A tyrosine sits on a strand of our target, a PqqD family protein from Nocardioidaceae, and our 63-residue minibinder meets it twice: a helix rests against its side chain while a strand pairs with its backbone.

Here is the target: MRQRPDQRSAQFWVRDAALQAVEMDGEFVMLGLEQGEYYAVKGVAATLWRHLDVPRDLAGLCELVAEEYDVTPDACRDDVAAFVEQLAGKGMVRATP

And here is the starting binder: QKNILFNLYQIKKIYKLIKKEEKEFLKEEERRGRRRRGRREDVLVVVREQEDGPVFNFYLYYL

Structure prediction before any mutation:
Amino acid sequence: MRQRPDQRSAQFWVRDAALQAVEMDGEFVMLGLEQGEYYAVKGVAATLWRHLDVPRDLAGLCELVAEEYDVTPDACRDDVAAFVEQLAGKGMVRATP
Amino acid sequence: QKNILFNLYQIKKIYKLIKKEEKEFLKEEERRGRRRRGRREDVLVVVREQEDGPVFNFYLYYL
């Protein structure tokens, strides 16, 4: 089996199905048992979290944000990337091949 | 470790604390002149329980 190491192509993420979450008023509160932490997201972050039930890359996530908010995909890219990387660092999402 | 009903109860309890702390955080941001006009704040809150009580970290996003 051979990897394509220099593709620099889209990284996909999906939320960890083992997280226990409750949605209240369009917001999510989650318990990360392995981390010993609670997480809460609202607004655009909650929209992104809801749509990470399937694998999505950065471009797809930015298009979701642009669809619901008055922002272009390019304008929100850095914020969405920072958010997703923070979720990954917390173990709330996982990278998929 | 903890069963799902206990975890759900704890989640609802912490949500109330998060809303209280968020309200105070946003008031302080406004008082300091760092509040964003006409924009909704998008927030990730991380809560870690420690011996002296929960610790809240707020991460603001501008979209």

That tyrosine is target Y38, and the pairing continues through target A40 and K42. Every structure and binding effect we discuss is computed, and none is measured. We compare each mutant with the incumbent, the best design so far, and carry its substitutions forward only if it takes that place.

## Mutant 1

With I4->K and Y59->F, computed binding stays about level. Binder position 4 gives up only a glancing touch on target Q20. At 59, the ring sheds its hydroxyl, keeps target Q86 and adds K90. The starting design remains the incumbent.

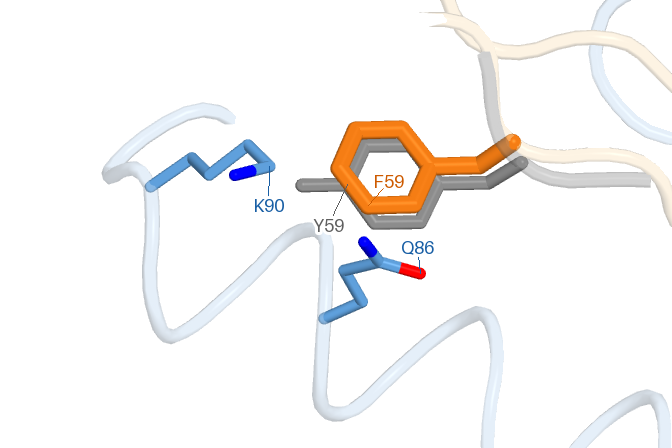
Binder Y59->F, with the old side chain gray, the new one orange, and target Q86 and K90 blue. Each close-up shows one of several predicted models, with close polar atoms joined by dashes; the text follows the consensus of the predictions, so the two can differ.

## Mutant 2

V43->M with V45->S is expected to reduce affinity. These binder valines make backbone hydrogen bonds to target K42 and A40, respectively, and the mutant cannot be placed reliably. Serine favors strands less than valine does, which may loosen the pairing, but either substitution could be responsible.

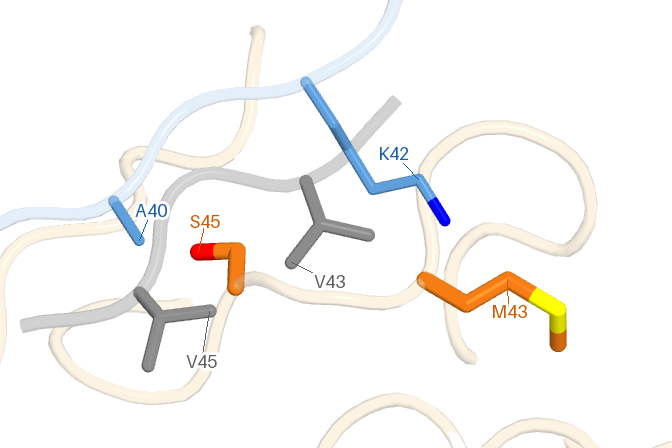
V43->M and V45->S, laid onto the earlier pose beside target A40 and K42.

## Mutant 3

V43->L and L63->I make the modelled interaction far stronger. Binder L43 keeps the backbone bond and packing with target K42, while I63 holds target V44 and D79 but leaves C76. Along the strand, binder E41, V45 and E49 gain packing on target K42, A40 and G36, so perhaps the whole strand seats better. Both substitutions carry forward.

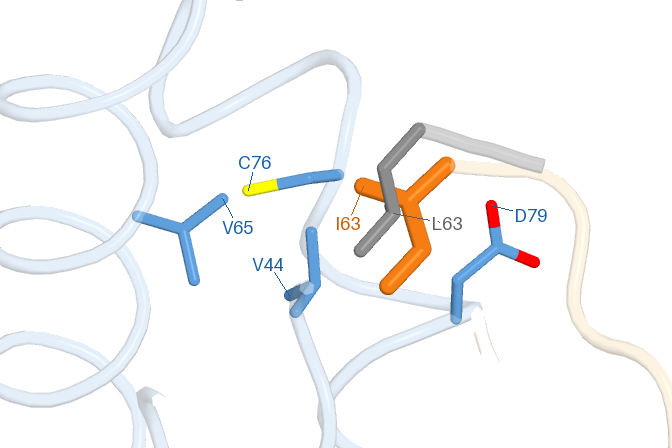
L63->I among target V44, V65, C76 and D79.

## Mutant 4

Now take Y15->K and L43->F: computed binding goes down sharply. In the incumbent, binder Y15 covers target M24 and V29 and hydrogen-bonds to D25, while binder L43 lies against target K42. The mutant has no dependable pose. A rigid ring may fit poorly at 43, though we cannot separate that from the lysine's effect.

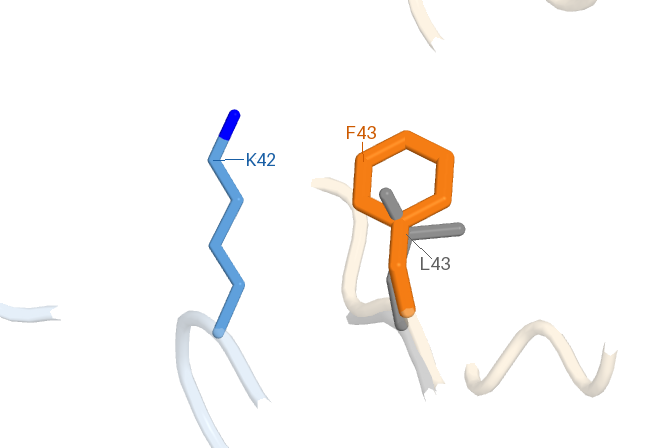
L43->F beside target K42.

## Mutant 5

V45->M alone is inferior by the score. The backbone bond to target A40 survives, but the packing on that alanine disappears. This suggests that compact, branched valine fits here in a way that long, flexible methionine does not.

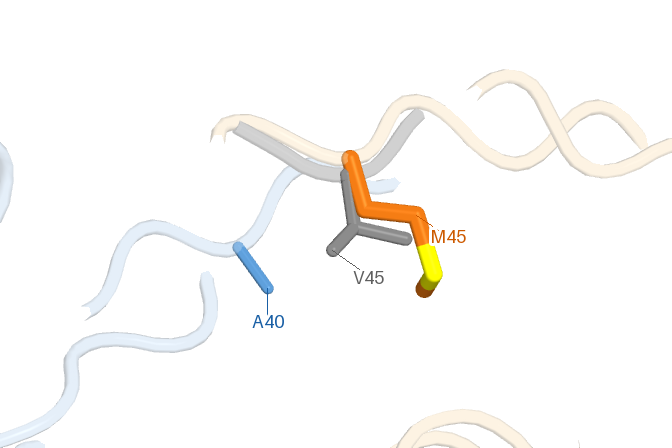
V45->M opposite target A40.

## Mutant 6

Q1->N plus V45->E is expected to reduce affinity greatly, and no credible complex emerges. Binder Q1 only grazes target Q20, so suspicion falls on position 45, where glutamate would bring a charge against the methyl group of target A40.

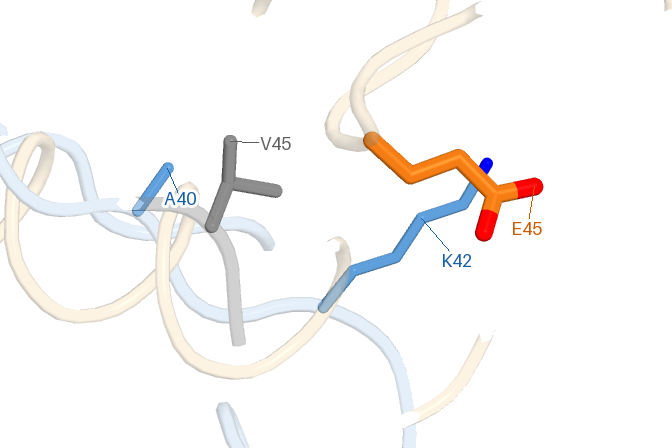
V45->E, overlaid on the earlier pose near target A40 and K42.

## Mutant 7

With K19->Y and Y59->S, the modelled interaction gets much weaker. The pair removes binder K19's salt bridge to target E27 and the ring that rests on target Q86. The mutant's placement is uncertain, so contacts cannot tell us which change matters more.

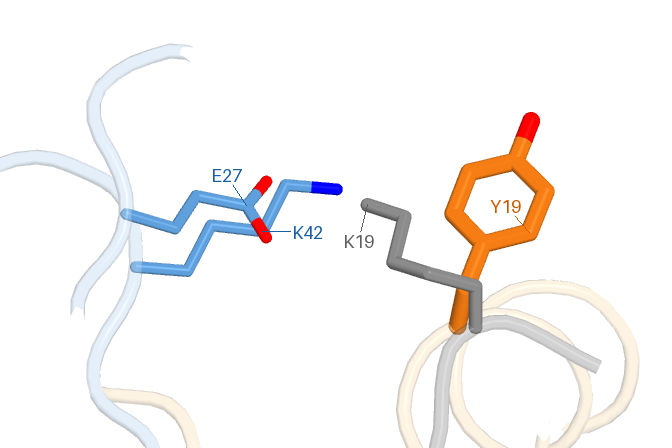
K19->Y, set on the earlier pose with target E27 and K42.

## Mutant 8

Computed binding goes down for E41->I with Y61->K. Binder position 41 trades a salt bridge to target K42 for faint contacts. Position 61 gains a salt bridge to target D79, but gives up packing on F83 and a hydrogen bond to Q86. Apparently the new charge pair does not repay the combined losses.

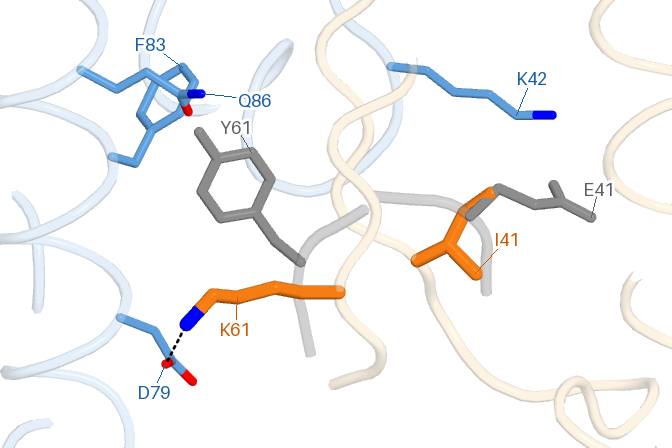
E41->I and Y61->K with target K42, D79, F83 and Q86.

## Mutant 9

The combination of Q10->F and V45->F is far inferior by the score, with no trustworthy pose. Binder Q10 only brushes target Y38 in the incumbent, whereas binder V45 sits on target A40. Crowding at 45 is plausible, given how methionine fares there.

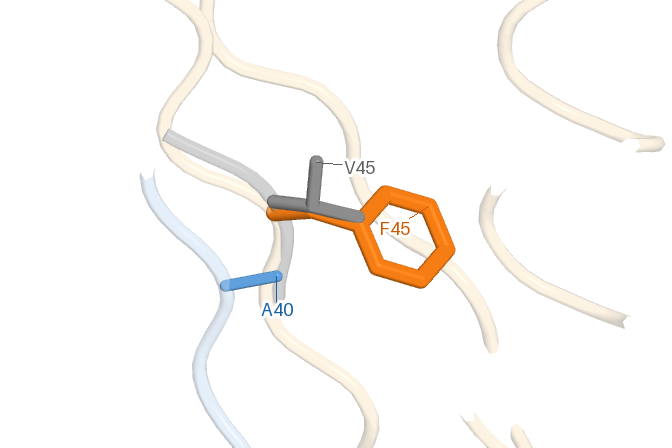
V45->F next to target A40.

## Mutant 10

E22->L and E49->R weaken the modelled interaction severely, leaving its geometry unresolved. Binder E22 ordinarily forms a salt bridge with target K42, which leucine cannot do. Binder E49 hydrogen-bonds to target Y38 and the backbone of G36. The pair may therefore disturb both ends of the target strand.

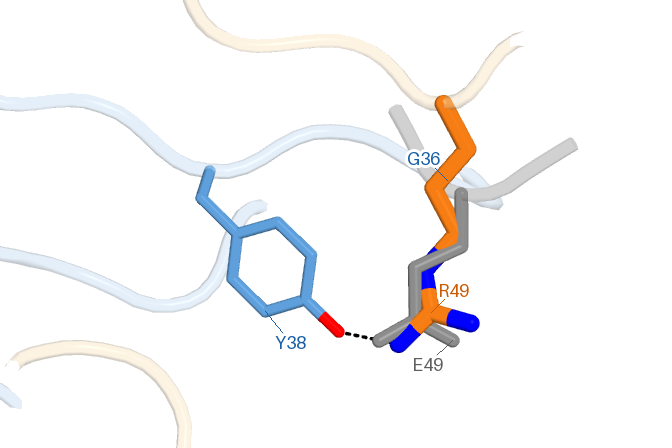
E49->R near target G36 and Y38.

## Mutant 11

K19->D with D42->A is expected to enhance affinity. Binder position 19 loses its salt bridge to target E27, but no longer holds a positive charge near target K42. At binder 42, alanine gives up a hydrogen bond to the backbone of target V44 and extends its packing from V44 to A45 and F83, a nonpolar patch that plausibly prefers an uncharged neighbor.

Meanwhile, binder E41 gains a backbone bond to target V44, and binder R39 a salt bridge to target D79. This mutant becomes the incumbent.

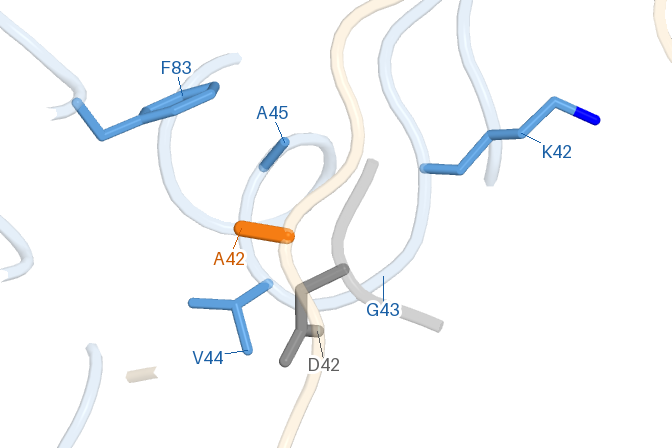
D42->A amid target K42, G43, V44, A45 and F83.

## Mutant 12

With R39->N, computed binding goes up. The salt bridge to target D79 is gone, and the asparagine merely skims target V44 and Y69. But look next door: binder R40 now packs against target V71 and hydrogen-bonds to the backbone of D70. The benefit may come from the loop settling differently. We keep N39.

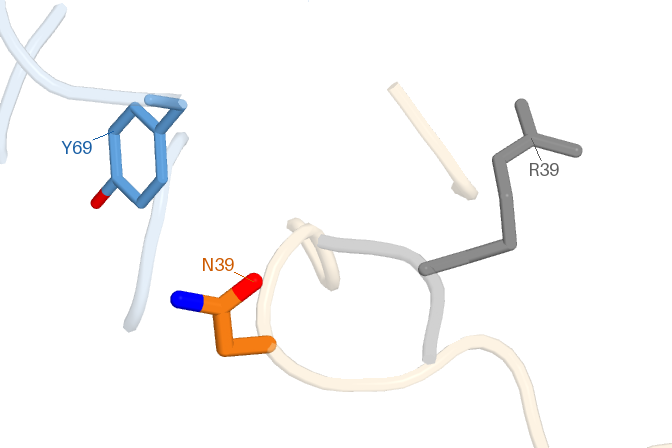
R39->N near target Y69, with the old binder laid onto the new pose.

## Mutant 13

A42->L together with R48->Q is inferior by the score. The leucine reaches further, adding target V80 and F83, while the glutamine replaces a salt bridge to target E37 with a hydrogen bond. The lost charge pair may outweigh the extra packing, or the leucine may itself strain the strand.

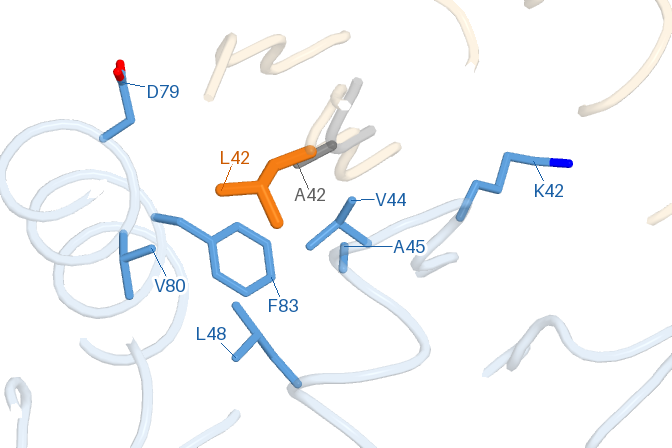
A42->L among target V44, A45, V80, F83 and their neighbors.

## Mutant 14

Y15->E leaves the modelled interaction essentially unchanged. Glutamate still lies across target M24 and V29, although the hydrogen bond to D25 goes. Neither the ring nor that bond seems essential, and the incumbent stands.

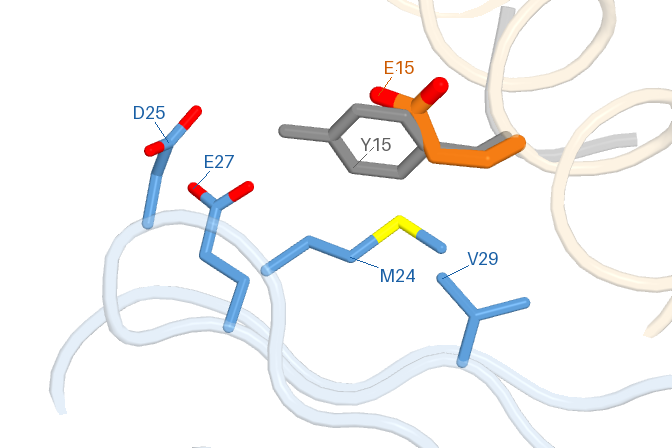
Y15->E with target M24, D25, E27 and V29.

## Mutant 15

For L43->K and I63->H, computed binding drops steeply, and no reliable arrangement is found. Lysine would put a positive charge beside target K42. Histidine would put a polar ring where binder I63 touches target V44, D79 and F83. Either could do the damage.

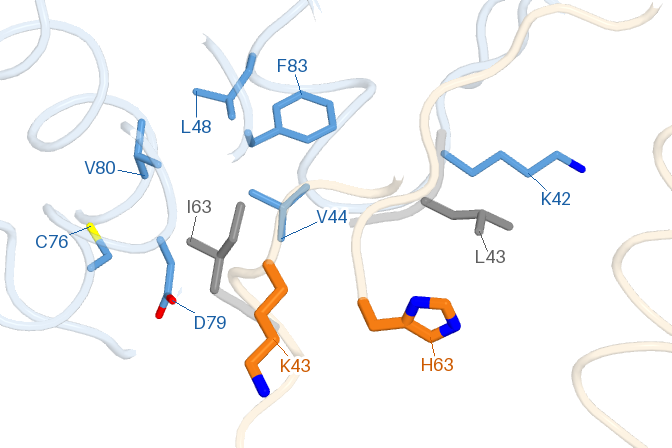
I63->H and L43->K, placed on the earlier pose by target K42, V44, D79 and F83.

## Mutant 16

R40->A with V47->M is expected to reduce affinity markedly. Alanine retains target Y69 but loses D70 and V71. Methionine preserves the backbone bond and packing with target Y38, yet the binder helix loses some contacts to target Q20, V29 and L31. The cost could lie in a loosened loop, a nudged helix, or both.

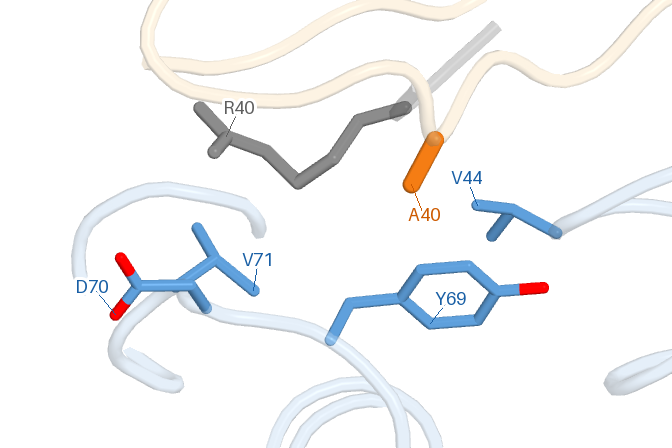
R40->A beside target V44, Y69, D70 and V71.

## Mutant 17

D19->I and R48->W give a far weaker modelled interaction. Binder position 19 is marginal before and after. At 48, tryptophan forfeits the salt bridge to target E37 and finds no stable partner, and the binder shifts on the target. That points toward position 48, without isolating it.

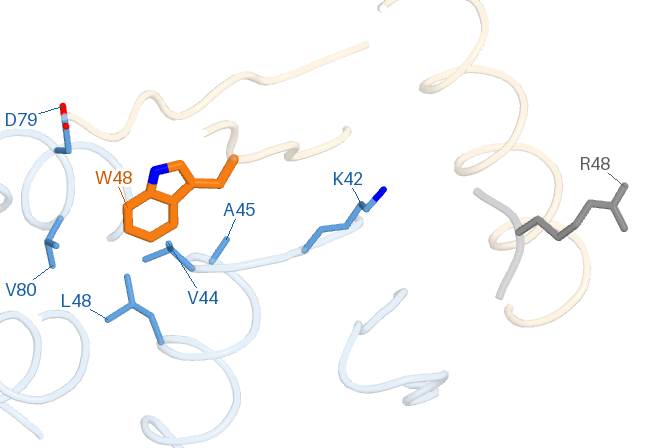
R48->W, with the old binder laid onto the new pose and target K42, V44, A45, L48, D79 and V80 drawn.

## Mutant 18

L44->F is about even with the incumbent by the score. Phenylalanine keeps leucine's contacts with target L87 and M92 and adds Y39, Q86 and K90. Elsewhere, binder Q10 and Y61 lose packing on target Y38 and Q86, so gains and losses may cancel. L44 stays.

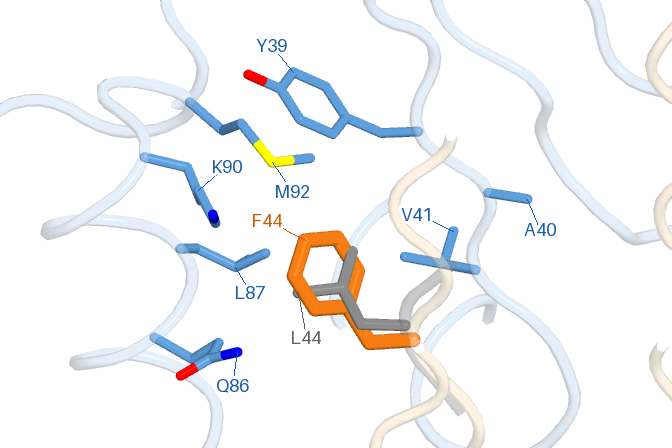
L44->F among target Y39, Q86, L87, K90 and M92.

## What the predictions favor

The best design is mutant 12, which carries K19->D, R39->N, D42->A, V43->L and L63->I, and its predicted binding is far stronger than the start's.

Its sequence is: QKNILFNLYQIKKIYKLIDKEEKEFLKEEERRGRRRRGNREALLVVVREQEDGPVFNFYLYYI

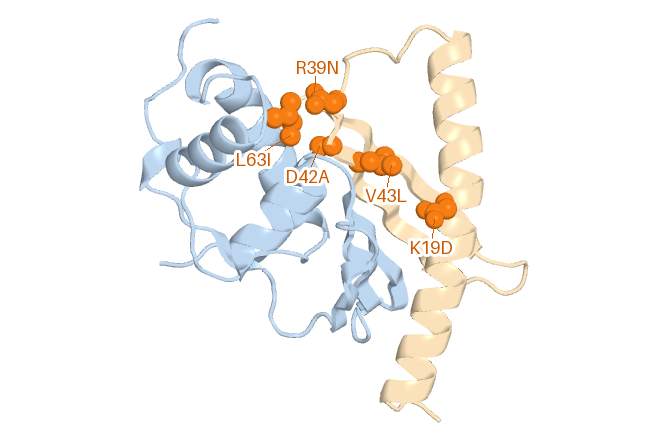
The final complex, with the target pale blue, the binder pale orange, and side chains that differ from the start as orange spheres.

So what does this target want? The predictions favor a binder strand whose positions 41, 43, 45 and 47 pair with the backbone of target V44, K42, A40 and Y38. Keep compact valine at binder 45, since every mutant that replaces it does worse. With less certainty, because the substitutions come in pairs, they favor alanine at 42, leucine at 43, valine at 47 and isoleucine at 63.

Around that strand, the favored binder sets R48 against target E37, E22 against target K42, and an aromatic residue at 61 against target F83. Its loop has asparagine at 39, with R40 reaching target D70 and V71. Binder positions 15 and 44 allow some variety.

Avoid charge or aromatic bulk at binder 43 and 45, and be wary of choosing a side chain just because it touches more of the target. Here the predictions mostly favor modest, nonpolar side chains along a well-paired strand.